Designing a nanobody against DinB

The surface this nanobody covers on DinB, a damage-inducible protein from Bacillales, is made of helices and neighbouring loops. Acidic side chains lie among polar, aliphatic and aromatic ones.

The target sequence: MESLFVYNWQVRDEWFKVCGELSEQQLRQERIGGVGSILNTFFHIVDVESSWIREIEGLEDLEPSLEAHMTLDDVKALSDQYRVTLKEILLQSTAKNEDRIVKVSWQEESYSYGEVLRHVIAHEIHHIGQLSVWAKEIGIERVSANFIGRGLSC

The starting nanobody: QVQLQESGGGLVQSGGSLRLSCAASRNTSSLSIDGWYRQAPGNQRELVASISKSGSTYYVDSVKGRFTISRDIAENTVYLQMNSLNPEDTAVYYCKGNQTRKHQYNSYWGKGTQVTVSS

A model of the two together, with the target as the first chain:
Amino acid sequence: MESLFVYNWQVRDEWFKVCGELSEQQLRQERIGGVGSILNTFFHIVDVESSWIREIEGLEDLEPSLEAHMTLDDVKALSDQYRVTLKEILLQSTAKNEDRIVKVSWQEESYSYGEVLRHVIAHEIHHIGQLSVWAKEIGIERVSANFIGRGLSC
Amino acid sequence: QVQLQESGGGLVQSGGSLRLSCAASRNTSSLSIDGWYRQAPGNQRELVASISKSGSTYYVDSVKGRFTISRDIAENTVYLQMNSLNPEDTAVYYCKGNQTRKHQYNSYWGKGTQVTVSS
């Protein structure tokens, strides 16, 4: 299984913990440079990851909605719930799958398996960078971006 | 291009009521108008109320019990009923919509409508 998914999950869970100290207003505050609020950014990360990785196996997209009453804990629960299936899918992947074509059910284009994996990895890292900027603006401690030192070599 | 248009703002005395509405220039199934925000002079734009596609709602503490967000699905229009207004509610009120295509997120803001509550 690609170690960058494990890195992303560790970093995401650390950000859930750090942001768990924020008020509902802070989590819902509209912010510049991303996809709205901190809360919506977590939801967007979780939704995008699930949709793309499920397409690898031709599974139906779950199409979650961020309901207005949902809290950060609710989004964390969604993250944990979805990860069970996604881990199984990613554990069964092999290097010779890299060139396999994945049909994307929501558009006409198709992509290689390897391209889908890297898209999902990169997409989350991009949005985590936005959380780091907002954390500094709010004055809360930022999660380390280091891959080095997490015990995830190859 | 999607444009959002607020209406219903104006000047009202303390204790009065106003009803804001927000409509989109295009009515597409991917567009969801889901919230009202306000910005008073010198402040950041803050959430006032939100409504999901399923109809679940959220209100900030300062407006609970006084404001009601609602949706007319057929007209793709979102309303904010504002009762028991006080001078601290004076702000420019904006609606926000989101257009979601799988894994793409676009947000749209209205131009704003002024609400002024006199003492």
């Amino acid at each position: 299984m690609e170690s960058l998914f494990v890195y992303n999950w560790q970093v995401r869970d650390e950000w859930f913990k750090v942001c768990g100290e924020l008020s509902e207003q802070q989590l819902r505050q509209e912010r510049i440079g991303g996809v709205g609020s901190i809360l919506n950014t977590f939801f967007h990360i979780v939704d995008v990851e699930s949709s793309w990785i499920r397409e690898i196996e031709g599974l139906e997209d779950l199409e979650p909605s961020l309901e207005a009453h949902m809290t950060l804990d609710d989004v964390k629960a969604l993250s944990d719930q979805y990860r069970v299936t996604l881990k199984e899918i990613l554990l069964q992947s092999t290097a010779k799958n890299e060139d396999r074509i994945v049909k994307v059910s929501w558009q006409e284009e198709s992509y290689s398996y390897g391209e889908v994996l890297r898209h999902v990895i990169a997409h989350e890292i991009h949005h985590i960078g936005q959380l780091s900027v907002w954390a500094k603006e709010i004055g809360i401690e930022r999660v380390s971006a280091n891959f080095i030192g997490r015990g995830l070599s190859c | 291009q999607v444009q959002l248009q607020e209406s219903g703002g104006g000047l009202v005395q303390s204790g009065g009521s106003l009803r804001l509405s927000c409509a989109a220039s295009r009515n597409t199934s991917s567009l969801s108008i889901d919230g009202w925000y306000r910005q008073a002079p010198g402040n950041q734009r803050e959430l006032v109320a939100s409504i999901s596609k399923s109809g679940s709602t959220y209100y900030v503490d300062s407006v609970k019990g006084r404001f009601t967000i609602s949706r007319d699905i057929a007209e793709n229009t979102v309303y904010l009923q504002m009762n028991s207004l006080n001078p601290e509610d004076t702000a420019v009120y904006y609606c926000k919509g989101n257009q979601t295509r799988k894994h793409q997120y676009n947000s749209y803001w209205g131009k704003g409508t002024q609400v002024t509550v006199s003492s």

Every structure and verdict here reflects a computed view of the interface, and none comes from the laboratory. Numbering is sequential along each chain, with no antibody scheme, and residues are the binder's unless marked as the target's.

At the start, the binder's CDR2 loop meets target E67 and A68, CDR3 reaches target V35, D61 and W106, and the framework rests against target R28 to E30. Each candidate is built on and compared with the reference, the best design so far.

Q: Could Y105→M weaken the interaction with the target?

A: Yes, it is predicted to weaken it greatly. Y105, in CDR3, rests against target V35, and with methionine the binder has no reliable placement. A flexible chain may be a poor substitute for a flat ring.

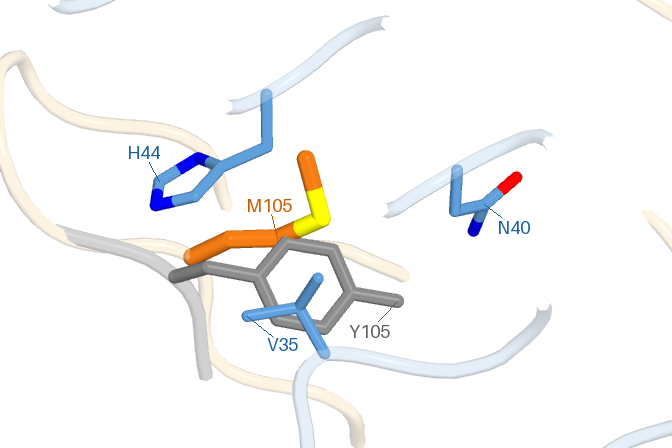
Y105→M beside target V35, N40 and H44, with the old side chain gray, the new one orange and target residues blue. In every panel, a dashed line is a polar contact in that particular model; the text counts only contacts that most of the models share.

Q: How does Y105→I rate as a modification?

A: Very harmful to predicted binding. Isoleucine is hydrophobic enough to suit target V35, yet no convincing complex emerges. Greasiness alone seems insufficient here.

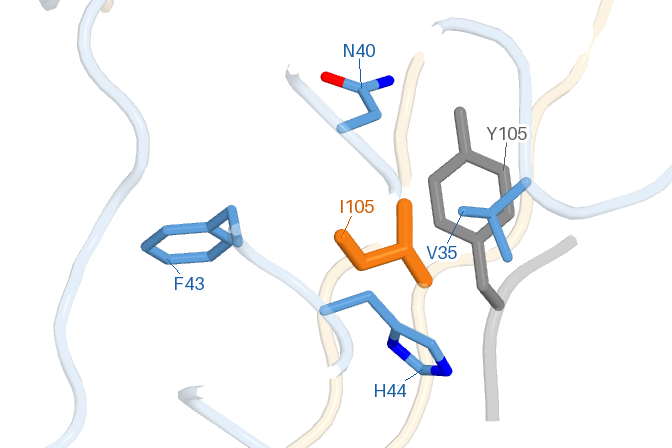
Y105→I with target V35, N40, F43 and H44.

Q: How would you characterise the effect of I51→V?

A: Favourable: modelled binding improves greatly, and this candidate becomes the reference. Both side chains at this CDR2 position only graze target A68, while framework E46 gains a hydrogen bond to target Q25. The smaller valine may let the binder settle differently, an indirect benefit.

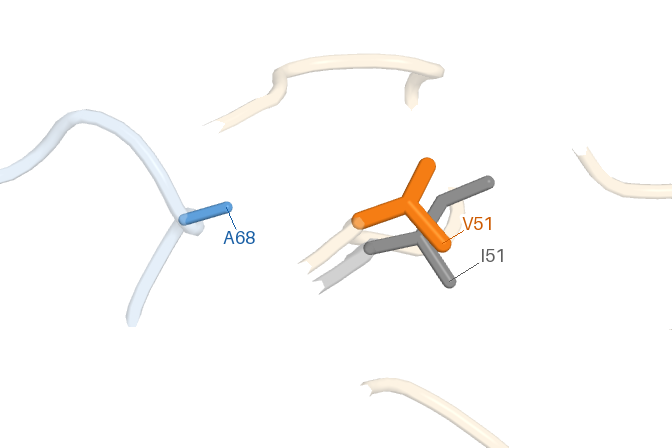
I51→V near target A68.

Q: What does Y105→D mean for binding?

A: Decline, predicted to be steep. A short, charged side chain replaces the ring lying on target V35, and the binder's position becomes uncertain. Aspartate probably offers too little surface, and is costly to strip of water.

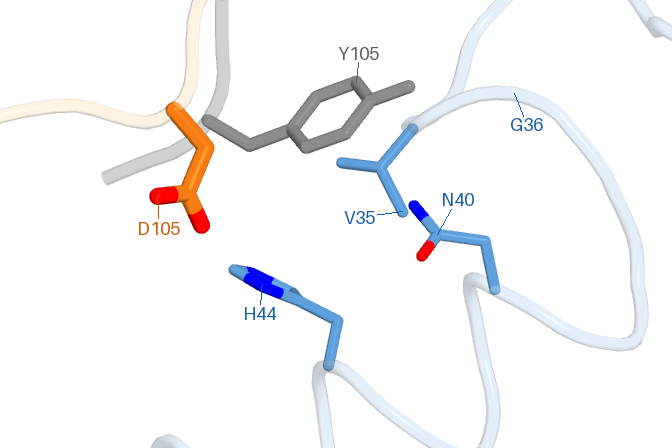
Y105→D laid onto the reference's pose, with target V35, G36, N40 and H44.

Q: Is N98→I bad news for binding?

A: No, the prediction is good news, and the mutation joins the reference. Neither residue at this CDR3 position touches the target steadily. Elsewhere, K102 loses its salt bridge to target E63, and packing is lost between S56 and target H69 and between H103 and target V48. The contacts do not explain the gain.

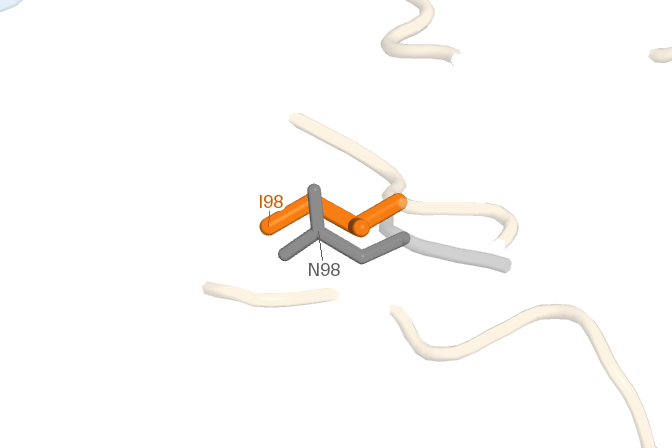
N98→I, with no target residue close enough to draw.

Q: Does S52→E improve recognition of the target?

A: No, predicted recognition worsens sharply. S52, in CDR2, sits against target E67 and hydrogen-bonds to it and to the backbone of target A68. Glutamate yields no dependable complex, plausibly because it crowds this spot and sets acid against acid.

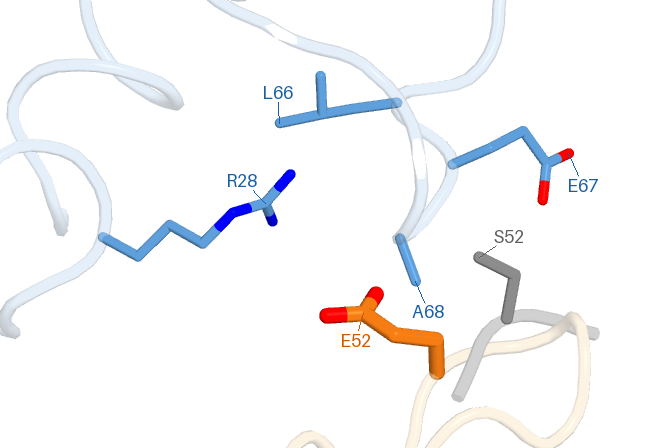
S52→E with target R28, L66, E67 and A68.

Q: Could H103→L weaken the interaction?

A: Yes, a large loss is expected. In the reference, this CDR3 histidine only brushes the target, whereas leucine presses against target V48, S51, W52 and W106. Meanwhile CDR2 rearranges: S52 loses its bond to the backbone of target A68, and S56 trades the backbone of target H69 for target E67 and the A68 backbone. Extra packing is no guarantee of improvement, and histidine's polarity may matter.

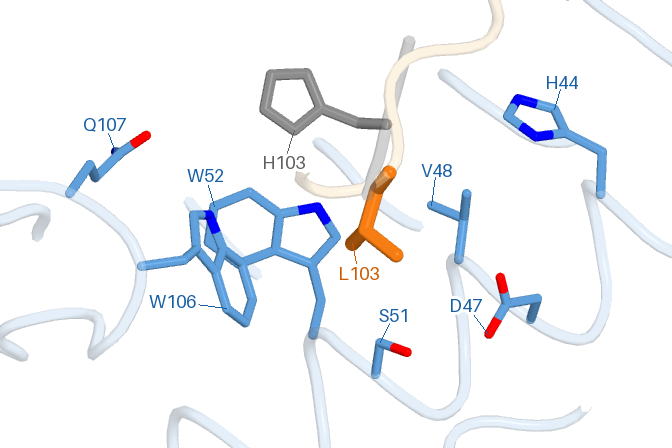
H103→L among target D47, V48, S51, W52 and W106.

Q: How does Y58→V rate?

A: Very harmful, according to the prediction. Y58, in CDR2, lies against target E24, R28 and A68, and with valine the binder finds no settled position. Valine is probably too short to span that patch.

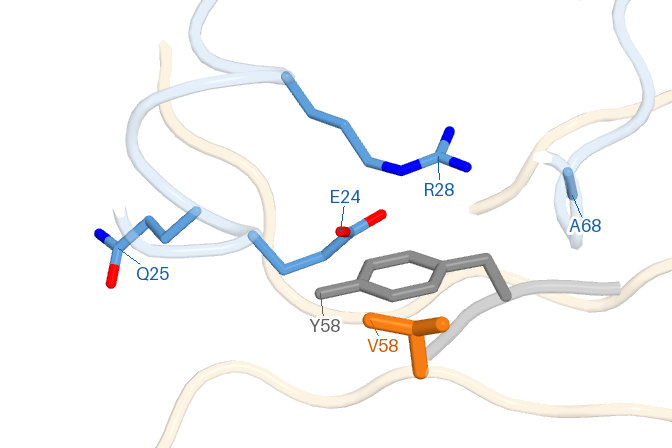
Y58→V with target E24, Q25, R28 and A68.

Q: How would you characterise Y58→Q?

A: Unfavourable: computed binding suffers badly. Glutamine offers more reach than valine and can hydrogen-bond, but the placement is again unreliable. This suggests that the ring's broad face is what suits target R28 and its neighbours.

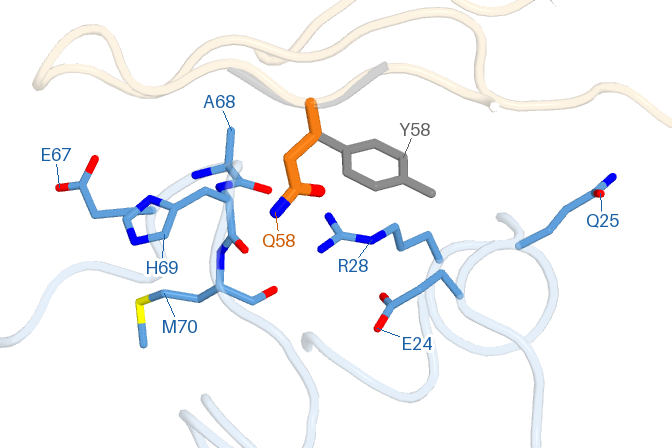
Y58→Q laid onto the reference's pose, near target E24, R28, A68 and H69.

Q: What verdict describes the consequence of Y58→E?

A: Decline, and a large one in the model. No trustworthy pose remains. Glutamate likewise gives up the ring, and any attraction to target R28 may be offset by repulsion from target E24.

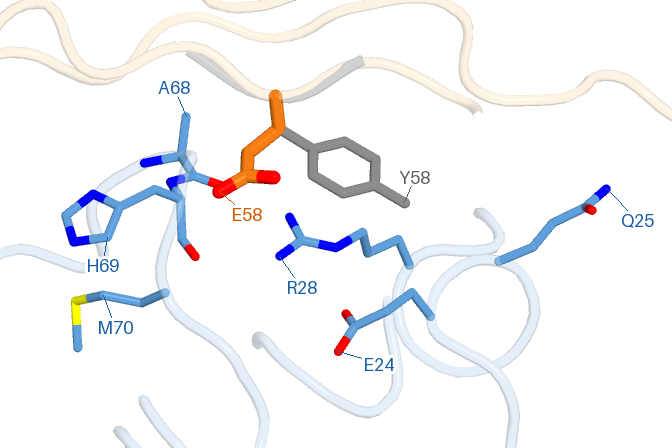
Y58→E laid onto the reference's pose, near target E24, Q25, R28 and A68.

Q: May I ask whether T57→G is bad news?

A: Yes, very bad news for predicted binding. T57 only skims target A68 and H69, yet with glycine the complex becomes uncertain. Added flexibility may unsettle CDR2 between the contacting residues S56 and Y58.

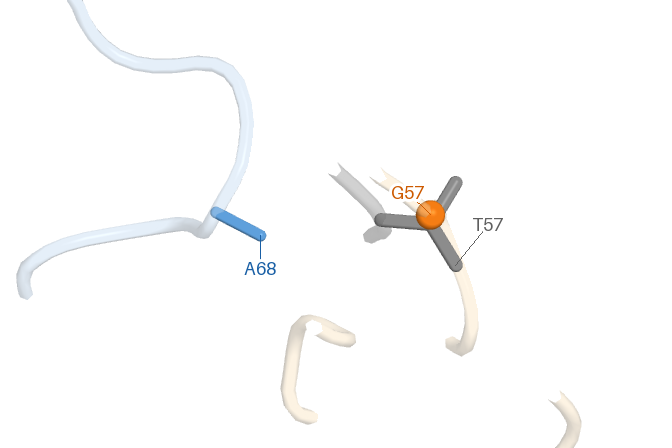
T57→G near target A68.

Q: Does S56→E confer better recognition?

A: No, modelled recognition is far worse. S56, in CDR2, hydrogen-bonds to the backbone and side chain of target H69. Glutamate keeps the side-chain bond and leans on that histidine, but brings its negative charge close to target E67, while S52 loses its bond to the backbone of target A68. Repulsion is a likely cause.

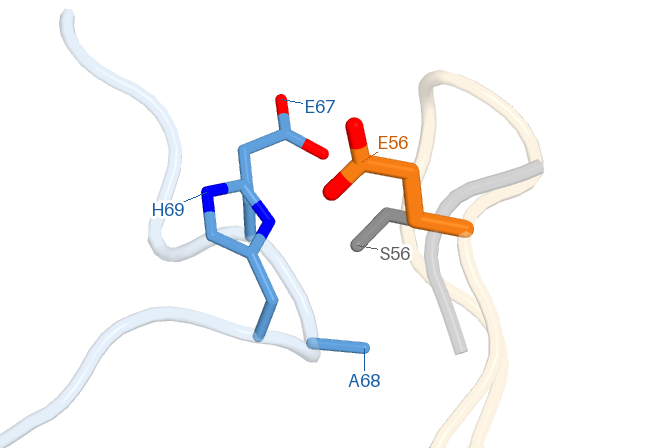
S56→E with target E67, A68 and H69.

Q: Could Y105→F weaken the interaction?

A: Yes, it is predicted to weaken it. Phenylalanine stays on target V35 and also meets target N40, H44 and L66. Elsewhere, Y37 gains packing on target E30, and the CDR2 hydrogen bonds reshuffle, with those to target H69 lost. The setback is milder than for the other replacements here, suggesting that the ring matters most and the hydroxyl also contributes.

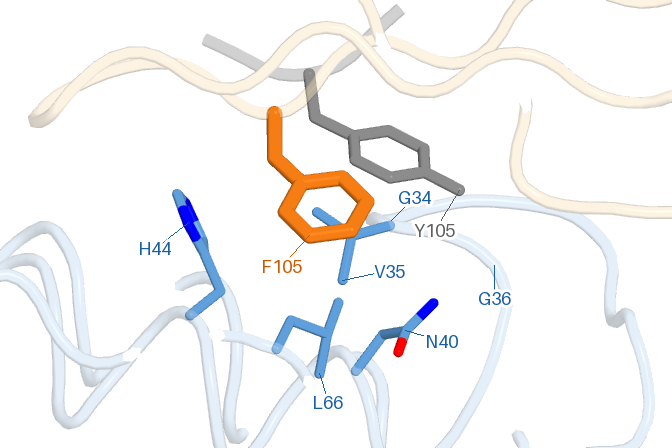
Y105→F with target V35, N40, H44 and L66.

Q: How does K102→S rate?

A: Neutral in the prediction, so the reference keeps lysine. Serine gives up this CDR3 residue's salt bridge to target D61 and most of its contact with target W106, while H103 gains packing on target S51 and W106. Either the neighbour compensates or the salt bridge is perhaps worth little.

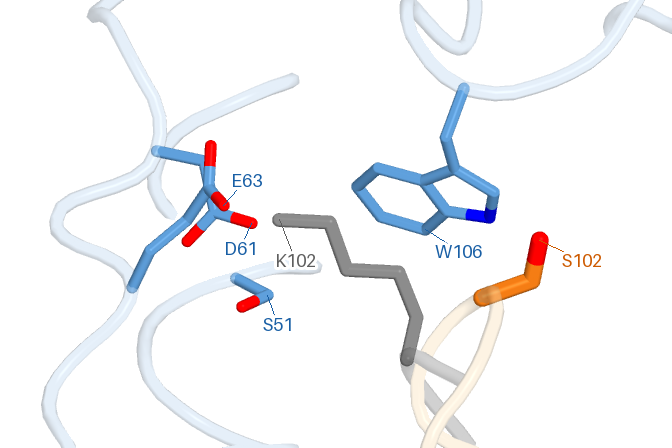
K102→S with target S51, D61, E63 and W106.

Q: How would you characterise L31→F?

A: Neutral: expected binding is about the same, and leucine stays. Neither side chain at this CDR1 position makes lasting contact with the target, which may be why the extra bulk is tolerated. H103 gains packing on target V48 without evident benefit.

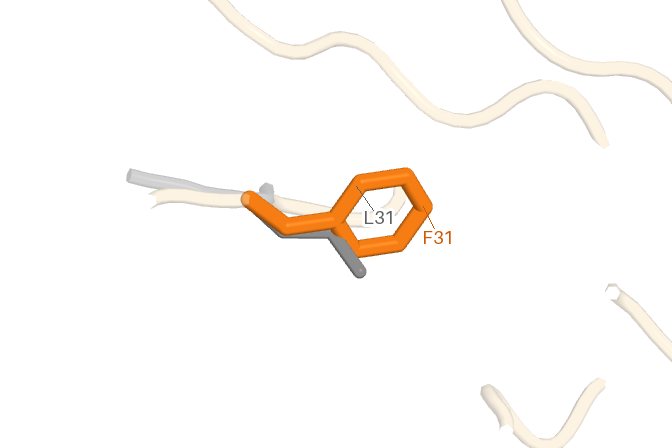
L31→F, with no target residue close enough to draw.

Q: What follows from T57→P?

A: Decline, predicted to be severe. Threonine's light touch on target A68 and H69 gives way to an unresolved placement. Proline restricts the backbone and glycine frees it, so both results suggest that threonine supports a particular CDR2 shape.

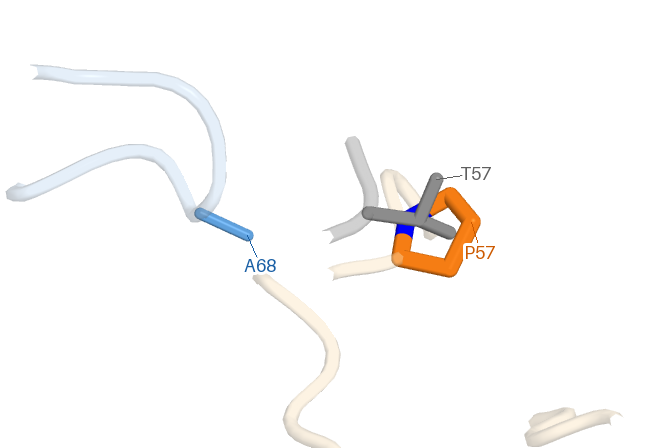
T57→P near target A68.

Q: Is D34→I bad news for binding?

A: No, it is good news in the model, and the reference takes it on. Neither residue at this CDR1 position holds a target contact, but I33 now nestles against target L66, Y37 meets target E30, and S56 bonds to target E67. S52 and S56 lose bonds to the target's backbone, and K102 loses its salt bridge to target D61. Removing a negative charge near an acidic surface may help, as may better local packing.

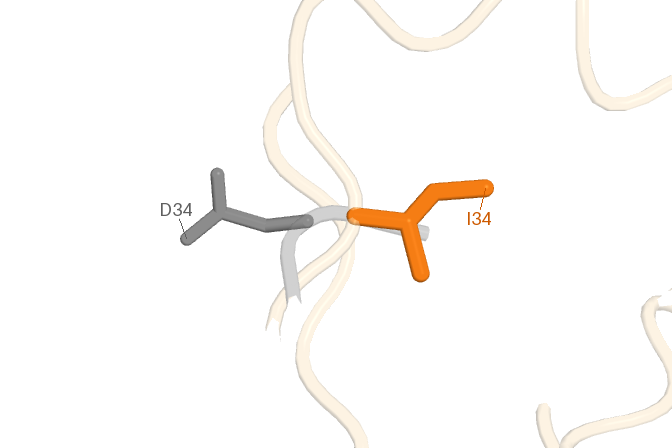
D34→I, with no target residue close enough to draw.

Q: Does S54→G improve recognition?

A: No, predicted recognition is essentially unaffected, and serine stays. Glycine forfeits this CDR2 residue's hydrogen bond to target E67. That bond seems dispensable, perhaps because S52 and S56 also engage the same glutamate.

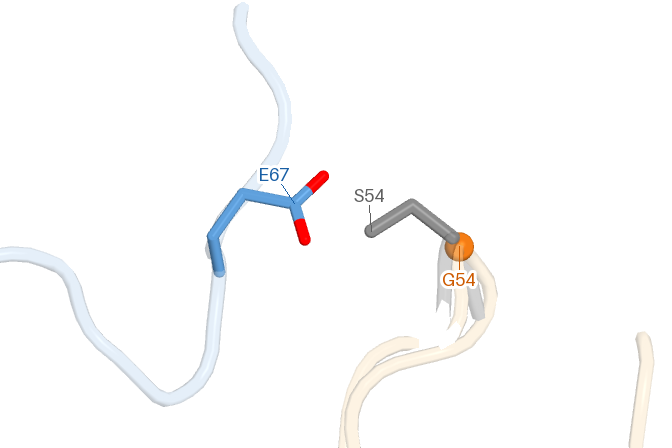
S54→G beside target E67.

The best design overall is D34→I + I51→V + N98→I, predicted to bind far better than the start, with a confidently modelled interface.

Its sequence: QVQLQESGGGLVQSGGSLRLSCAASRNTSSLSIIGWYRQAPGNQRELVASVSKSGSTYYVDSVKGRFTISRDIAENTVYLQMNSLNPEDTAVYYCKGIQTRKHQYNSYWGKGTQVTVSS

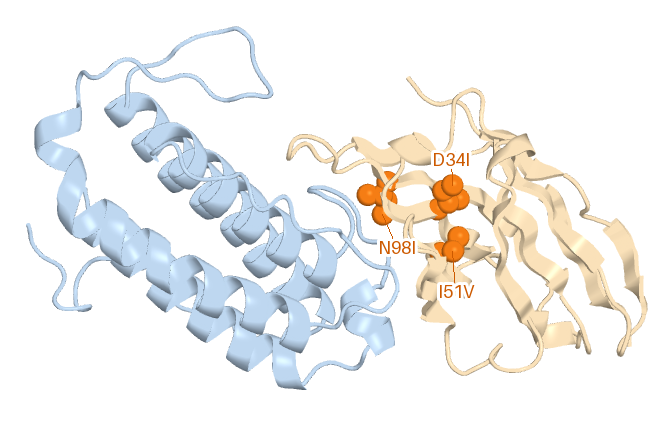
The whole final complex, with the target pale blue, the binder pale orange and the side chains changed from the start as orange spheres.

What does this target want from a binder? The predictions favour tyrosine at binder position 58, against target R28 and A68, and at 105, which in the final design lies on target V35, N40 and H44 and hydrogen-bonds to N40 and the V35 backbone. They favour small, uncharged serines at 52 and 56, facing target E67, with threonine at 57. At 103 they prefer histidine, which ends up hydrogen-bonded to target D47 and D61, over leucine. The framework and K96 also engage the target between Q25 and E30, though no candidate tests those residues.

The predicted gains come from aliphatic side chains at 34, 51 and 98, which scarcely touch the target, while 31, 54 and 102 tolerate the mutations tried. The predictions argue against removing either tyrosine's ring, placing acids beside target E67, and putting glycine or proline at 57.